The target is an addiction module antidote protein of the HigA family, from the Vibrio harveyi group, and the sequence here may be just one domain of it. The binding site is a mostly helical surface with adjoining loops, mixing hydrophobic and charged side chains.

Target sequence: MRSTKRKPCTVGEVLKLEFLEPLKISNADLAKAIGAHRNTVSNIINGKTALTSDLANKLAAALGNTPEFWLNIQHAVDVWDSKNTFEMTQKNIVPLVKLDSSMLAGGYALA

The starting design, a 68-residue minibinder: SKEEIIEEVMEEMEEELEELSEEERRELYRSAARNMNIPAYTEEQARRLIKRFIYAYIDIYFAEKENN

Predicted starting complex, target first:
Amino acid sequence: MRSTKRKPCTVGEVLKLEFLEPLKISNADLAKAIGAHRNTVSNIINGKTALTSDLANKLAAALGNTPEFWLNIQHAVDVWDSKNTFEMTQKNIVPLVKLDSSMLAGGYALA
Amino acid sequence: SKEEIIEEVMEEMEEELEELSEEERRELYRSAARNMNIPAYTEEQARRLIKRFIYAYIDIYFAEKENN
């Protein structure tokens, strides 16, 4: 069973399920604590906003954990998203550098 | 202790970690120990948070191996 095939938990899912719900903290409470608009918190939870270092710092300060915790979770999501979209992106972009033969089989064999 | 909880979680996740070498498991453990300086409200929450960190770690790790 390989874990790389499953969608990783997002920062928003961890935030909601492990912190906000158990601690009875509303989105508005968090937004006020970190000095952000409530839409920012909602977008993080729904996966619409990528985590920045500034936001990771603020979440860590508000919740008592580390920025690295949040950044690592976001990095796993970013790697997953890239891995699942790269082949389509690659097929739609003409490379500026010569690709090795394993990468060319999908992109140029049809032209 | 935090270290004991990390070890217990890695043992629970044996199926997810079975493709890692002993060296890779030791590096995962060290990374978890560095990054689990988190106030956990209960031991149960600490286990869940460590598990989520480990899933994030191995998802990145296996994605890199599949690109090779």
């Amino acid at each position: 069973m390989r874990s790389t095939k499953r969608k990783p938990c997002t920062v928003g899912e961890v935030l909601k399920l492990e912190f906000l719900e158990p601690l009875k903290i509303s989105n508005a409470d968090l937004a006020k604590a970190i000095g952000a608009h409530r839409n920012t918190v909602s977008n993080i939870i729904n996966g619409k906003t990528a985590l920045t270092s500034d936001l990771a710092n603020k979440l860590a300060a508000a919740l008592g954990n580390t920025p690295e915790f949040w950044l690592n979770i976001q990095h796993a999501v970013d790697v997953w998203d890239s891995k699942n979209t790269f082949e389509m992106t690659q097929k739609n972009i003409v490379p500026l550098v010569k690709l090795d033969s394993s990468m060319l089989a999908g992109g140029y064999a049809l032209a | 202790s935090k270290e004991e909880i990390i070890e217990e979680v890695m043992e629970e996740m044996e199926e997810e970690l079975e493709e890692l070498s002993e060296e890779e498991r030791r590096e995962l453990y060290r990374s978890a120990a560095r990054n689990m300086n988190i106030p956990a409200y209960t031991e149960e929450q600490a286990r869940r948070l460590i598990k989520r960190f480990i899933y994030a770690y191995i998802d990145i790790y296996f994605a890199e191996k599949e690109n090779n």

Every structure and binding outcome here is a computer prediction, not a measurement. Each round makes substitutions in the binder and compares the result with the current lead, initially the starting design.

Q: Binder L49, in helix 3, rests against target E18 and F19, and Y55 against target R6. Can I order L49I+Y55Q without worrying about losing binding?

A: Yes, predicted binding improves, and this becomes the current lead. I49 keeps target F19 and trades E18 for F69, while Q55 has no steady partner. Binder N35, Y41 and Q45 gain contacts as I38 and P39 lose theirs. Bridging two aromatic rings plausibly suits isoleucine, though either substitution could be responsible.

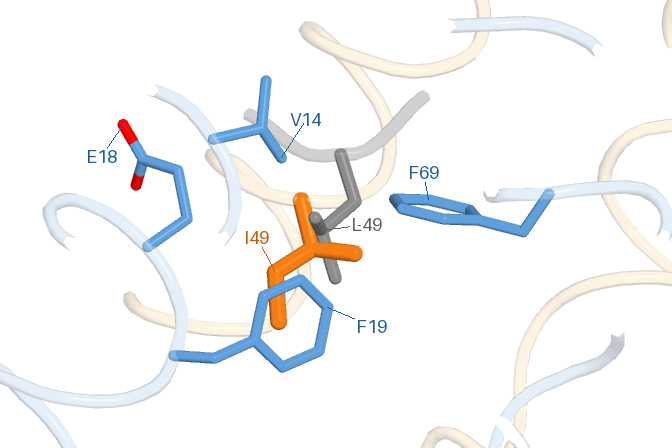
L49I beside target E18, F19 and F69, with the old side chain gray, the new one orange and target residues blue. The close-ups each come from a single predicted structure, whose polar contacts are dashed; a bond that most other predictions lack is treated as absent in the text.

Q: Binder E16 has no steady contact, E19 forms a salt bridge with target R2, and A56 sits against target I73. Does E16Q+E19K+A56M enhance binding?

A: No, predicted binding falls sharply, and the binder has no reliable placement. Methionine may be too large for the space at 56, and K19 would bring a like charge to target R2.

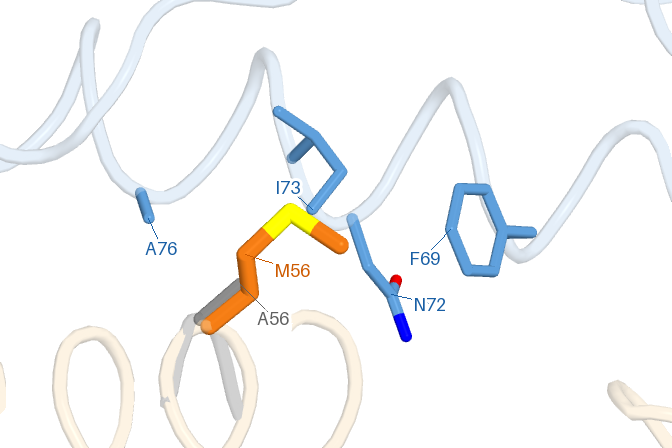
A56M laid onto the earlier design's pose, near target F69, N72, I73 and A76.

Q: Binder E19 and R34 form salt bridges with target R2 and E68, F53 lies on target F69 and N72, and A63 grazes target V79 and K83. Would E19Q+R34Y+F53L+A63P bind any differently from the current lead?

A: Yes, far more weakly in the prediction, with no dependable complex. Losing the ring at 53 and putting proline into helix 3 are both plausible causes.

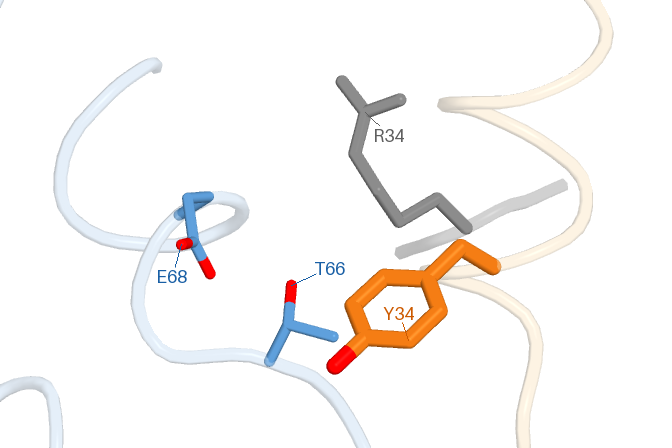
R34Y beside target T66 and E68.

Q: Binder I60 covers target N72, H75 and A76, while E16 has no regular partner. Does E16I+I60T cost us anything?

A: Yes, much of the predicted binding is lost, and the docking becomes uncertain. Smaller, more polar threonine may cover that patch poorly, although E16I could contribute.

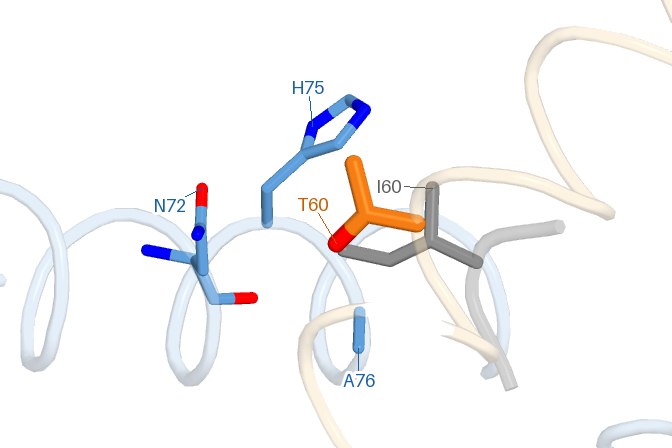
I60T with target N72, H75 and A76.

Q: Binder N35 hydrogen-bonds to target T66 and E68. D59 brushes target P8 and A76, A63 brushes V79 and K83, and E64 has no steady contact. Assume N35S+D59S+A63G+E64K were introduced. Is binding predicted to drop?

A: Yes, steeply, and no convincing arrangement emerges. Serine may not reach the partners of N35, and glycine may loosen helix 3.

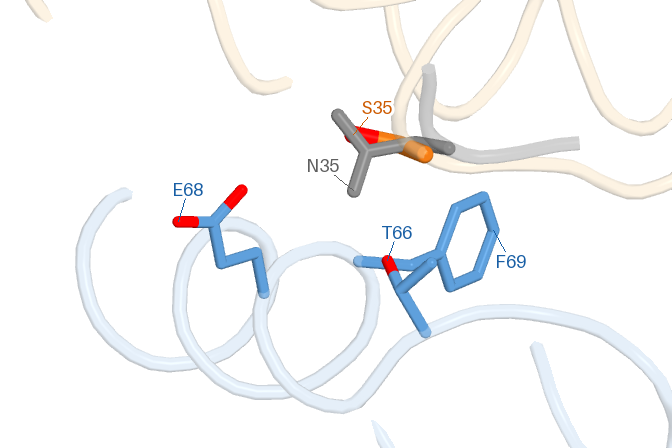
N35S near target T66, E68 and F69.

Q: Binder I60 lies across target N72, H75 and A76, and E64 makes no lasting contact. Thinking about I60Q+E64I. Worth it?

A: Probably not. Binding is predicted to fall a long way, leaving the binder's position unresolved. A second polar replacement at 60 suggests a preference for hydrophobic packing there, though neither came alone.

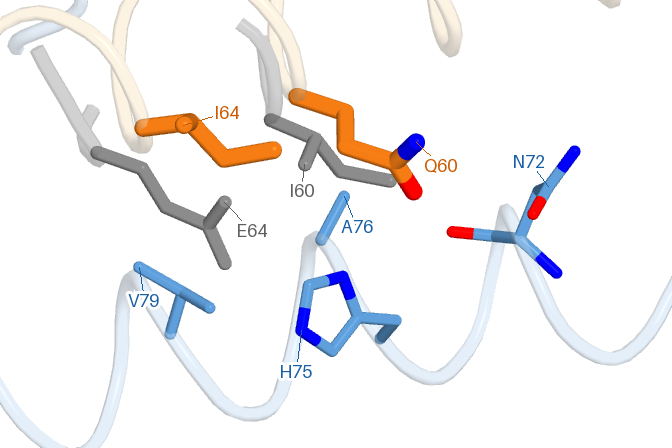
I60Q and E64I with target N72, H75, A76 and V79.

Q: Binder F53, in helix 3, presses against target F69 and N72. Can I order F53Y without risking binding?

A: Yes, binding is expected to improve, and this becomes the current lead. Y53 keeps both contacts and adds a hydrogen bond to target N72, while binder N35 and I60 each shed a packing contact. This substitution stands alone, so it earns the credit. Tyrosine probably fits because its ring serves the hydrophobic neighbor and its hydroxyl the polar one.

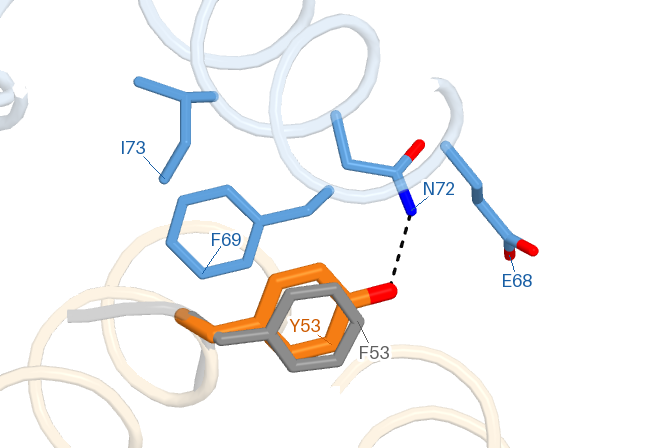
F53Y among target E68, F69, N72 and I73.

Q: Binder A56 touches target I73, and E66 pairs with target K83. Does A56L+E66A enhance binding?

A: No, modelled binding is greatly reduced, with no trustworthy pose. Both larger residues tried at 56 accompany this result, which suggests crowding, but removing the charge at 66 may also matter.

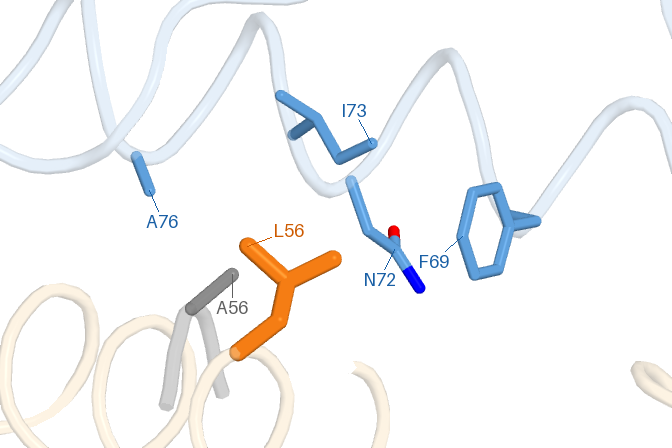
A56L facing target F69, N72, I73 and A76.

Q: Binder R34 forms a salt bridge with target E68. In the current lead, Q55 hydrogen-bonds to target R6 and D59 pairs with its charge. Would R34N+Q55N+D59E change binding?

A: Yes, it is predicted to be much weaker. N34 only skims target T66, N55 has no steady partner, and E59 moves to target P8, A76 and W80. Binder N35 and Q45 also lose a hydrogen bond each. Giving up so many polar links together may explain the fall.

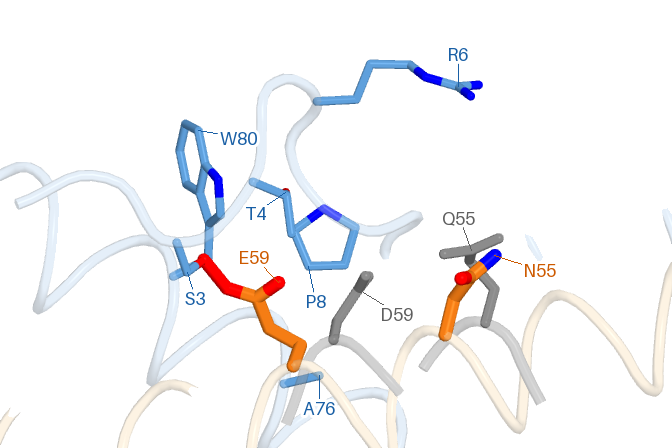
D59E and Q55N near target R6, P8, A76 and W80.

Q: Binder N35 hydrogen-bonds to target T66 and E68, and Q45 to the backbone of target P22. R52 lies along target C9 and V14 and pairs with E18, while F62 touches target T4. Does N35D+Q45I+R52A+F62E cost us binding?

A: Yes, the predicted loss is large. D35 holds target T66 but puts a negative charge beside E68, which loses its salt bridge with binder R34. I45 still touches target P22, while A52 and E62 hardly reach E18 and T4. R52A is a strong suspect, since it removes both packing and a charge pair.

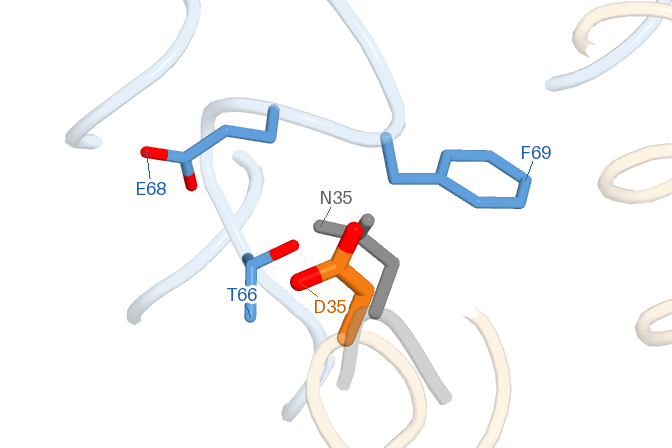
D35 from N35D beside target T66, E68 and F69.

Q: Binder N35 hydrogen-bonds to target T66 and E68, D59 pairs with target R6, and A63 grazes target V79. With N35F+D59V+A63V, is binding predicted to drop?

A: No, it is predicted to stay level, so the current lead stays. F35 lies on target T66 and E68, V59 on A76 and W80, and V63 on V79 and K83. New packing may offset the lost polar links.

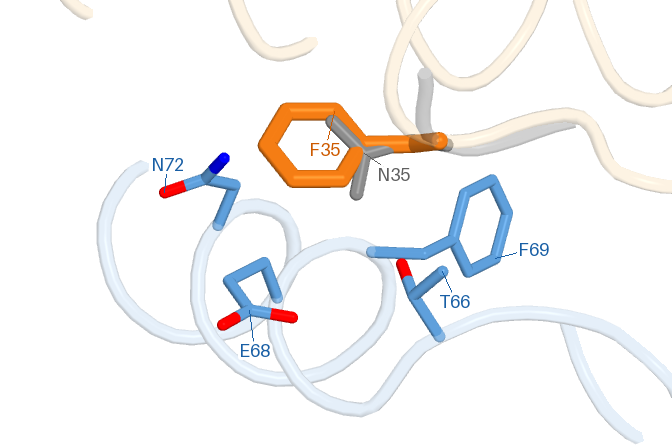
N35F with target T66, E68, F69 and N72.

Q: Binder N35 bonds to target T66 and E68, and Q45 to the target P22 backbone. D59 and E66 pair with target R6 and K83. Is N35F+Q45L+D59E+E66D worth trying?

A: Probably not, as a large fall in binding is predicted. F35 stays by target T66 and E68, and L45 covers target E18, P22 and L23. E59 again moves to target P8, A76 and W80, D66 switches to target R2, and binder R34 loses its salt bridge. Both D59E variants fare badly, perhaps because a carboxylate suits that hydrophobic patch less well than valine does.

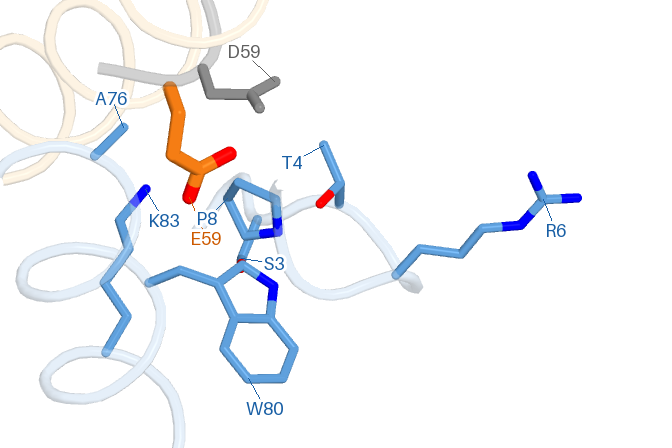
D59E near target R6, P8, A76 and W80.

Q: Binder M36, in a loop, leans on target F69, while I54 and Y57 in helix 3 have no steady target contact. Can I order M36V+I54L+Y57L without losing binding?

A: Yes, predicted binding improves greatly, giving a new current lead. V36 keeps target F69, L57 reaches target N72, and L54 still has no partner. Binder N35 adds packing on target F69 and a backbone hydrogen bond with T66. Binder N37 shifts its bond from target G64 to N65, and Q45 loses its bond to target P22. Compact valine may let the loop settle closer, but the three substitutions cannot be separated.

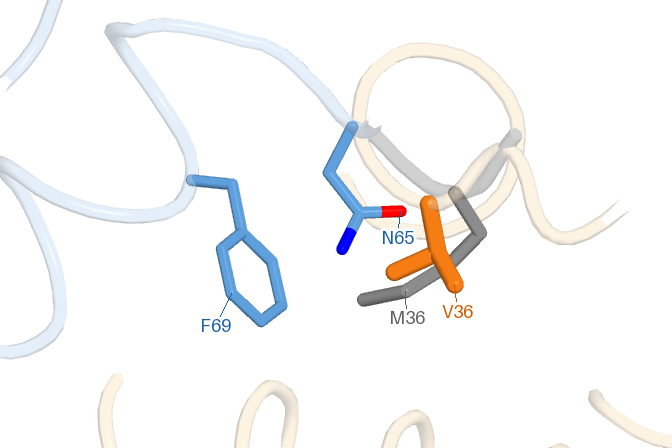
M36V next to target N65 and F69.

Q: The backbone of binder N37 bonds to target N65. Y41 touches target F19 and L23 and hydrogen-bonds to the L63 backbone, and I60 covers target H75 and A76. Does N37Q+Y41F+I60W enhance binding?

A: No, computed binding is much reduced. Q37 adds contacts with target N65, and W60 extends to target V79. However, F41 lacks the hydroxyl to bond with target L63, and binder N35 and R48 each lose a contact. The missing hydroxyl or tryptophan's bulk could be responsible.

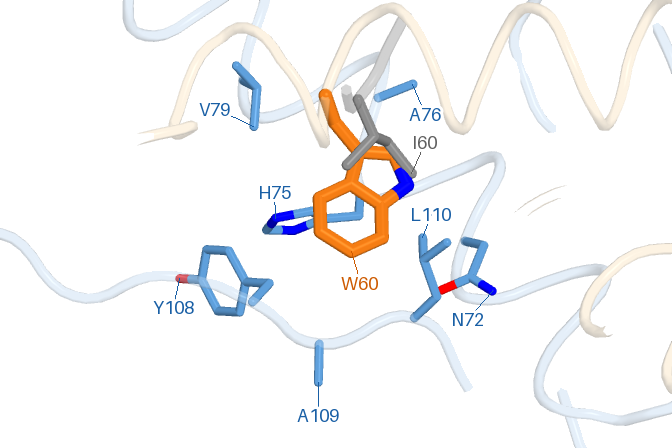
I60W near target N72, H75, A76 and V79.

Q: In the current lead, binder E16, E19, T42 and F62 all lack steady target contacts. Would E16D+E19Q+T42P+F62I bind any differently?

A: Yes, more strongly according to the prediction, and it becomes the current lead. None of the new residues holds the target either. Binder N37 returns to target G64, while N35 and Y41 each lose a contact. The contacts don't explain the gain, though proline might stiffen the loop before helix 3.

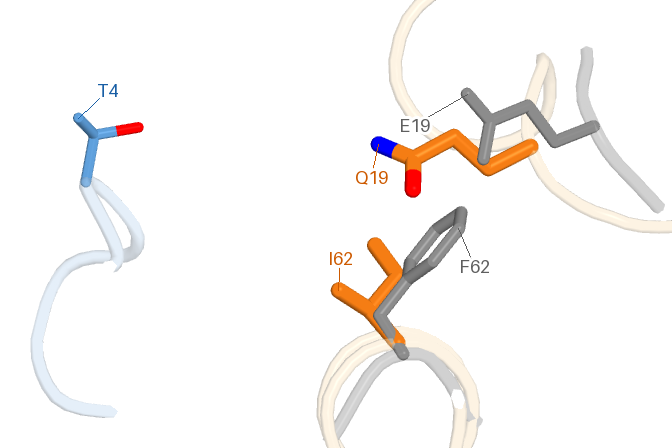
F62I and E19Q, shown with target T4.

Q: Binder N35 hydrogen-bonds to target T66 and E68 and touches F69, while P39 and K51 have no regular partners. Does N35D+P39E+K51R cost us anything?

A: No, predicted binding holds, and the current lead is unchanged. D35 keeps target T66 and F69, and E39 and R51 make no steady contact. D35 brings a like charge near target E68, and binder R34 loses its salt bridge there, so that bridge appears dispensable in this design.

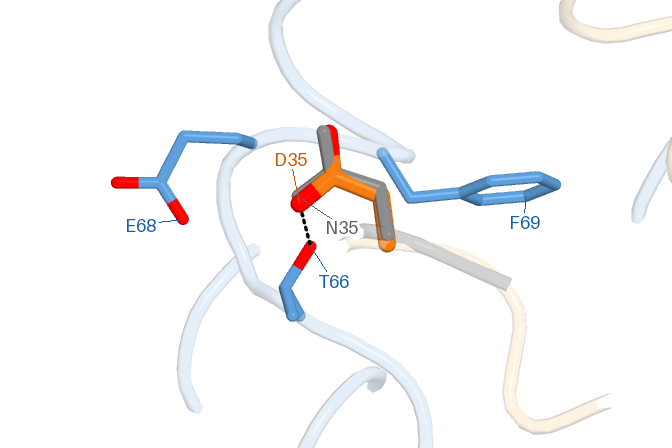
N35D facing target T66, E68 and F69.

Q: Binder N35 contacts target T66, E68 and F69. Q45 bonds to the target E18 backbone and rests on P22 and L23. Assume N35D+Q45I. Is binding predicted to drop?

A: No, it is predicted to stay about level, and the current lead stands. D35 keeps target T66, binder R34 again loses its bridge, I45 retains the packing, and Y41 regains target L23. Both substitutions were in round 10, which points to R52A or F62E for that loss, although the lead has changed since.

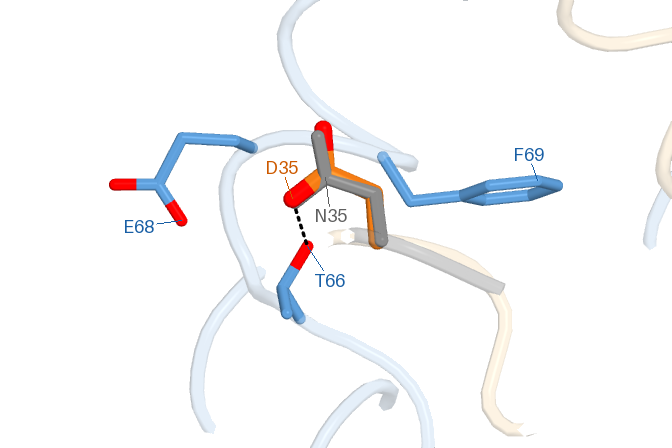
N35D alongside target T66, E68 and F69.

Q: Neither binder A40, in a loop, nor K51, in helix 3, steadily touches the target. Thinking about A40L+K51R. Worth it?

A: Not for binding, as no real change is expected. L40 reaches target G64, probably too peripheral a contact to matter, and R51 finds no partner.

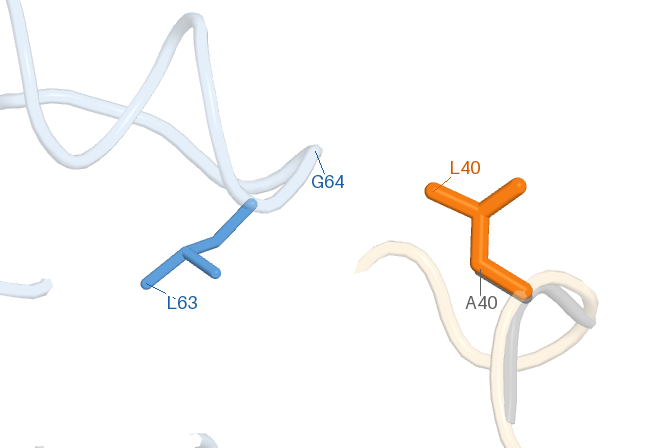
A40L beside target L63 and G64.

The best design overall comes from round 15 and carries the substitutions of rounds 1, 7, 13 and 15. It is predicted to bind far better than the start, with a confidently modelled interface.

Final sequence: SKEEIIEEVMEEMEEDLEQLSEEERRELYRSAARNVNIPAYPEEQARRIIKRYLQALIDIYIAEKENN

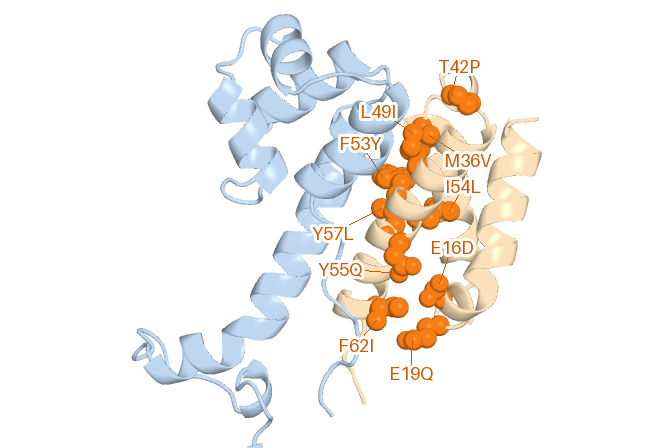
The final complex, with the target pale blue, the binder pale orange and side chains that differ from the start as orange spheres.

The predictions favor a binder that surrounds target F19 and F69 with hydrophobic side chains, here V36, Y41, I49 and Y53. Both tyrosines also make hydrogen bonds, Y41 to the target L63 backbone and Y53 to target N72, and only the latter is supported by a lone substitution. Further along helix 3, the favored pattern is a small residue at 56 against target I73, leucine at 57 against N72, and a medium hydrophobic residue at 60 over H75 and A76.

Around that core, the modelled interface pairs binder R48 and R52 with target E18. Binder R34 and N35 engage target E68 and T66, but those interactions seem more negotiable, as does the side chain at 45.

The predictions argue against bulk at binder position 56, polar or very large residues at 60, glutamate at 59, shortening R52, removing the Y41 hydroxyl, and proline or glycine at 63 in helix 3. Each appeared only alongside other substitutions, so these cautions remain inferences.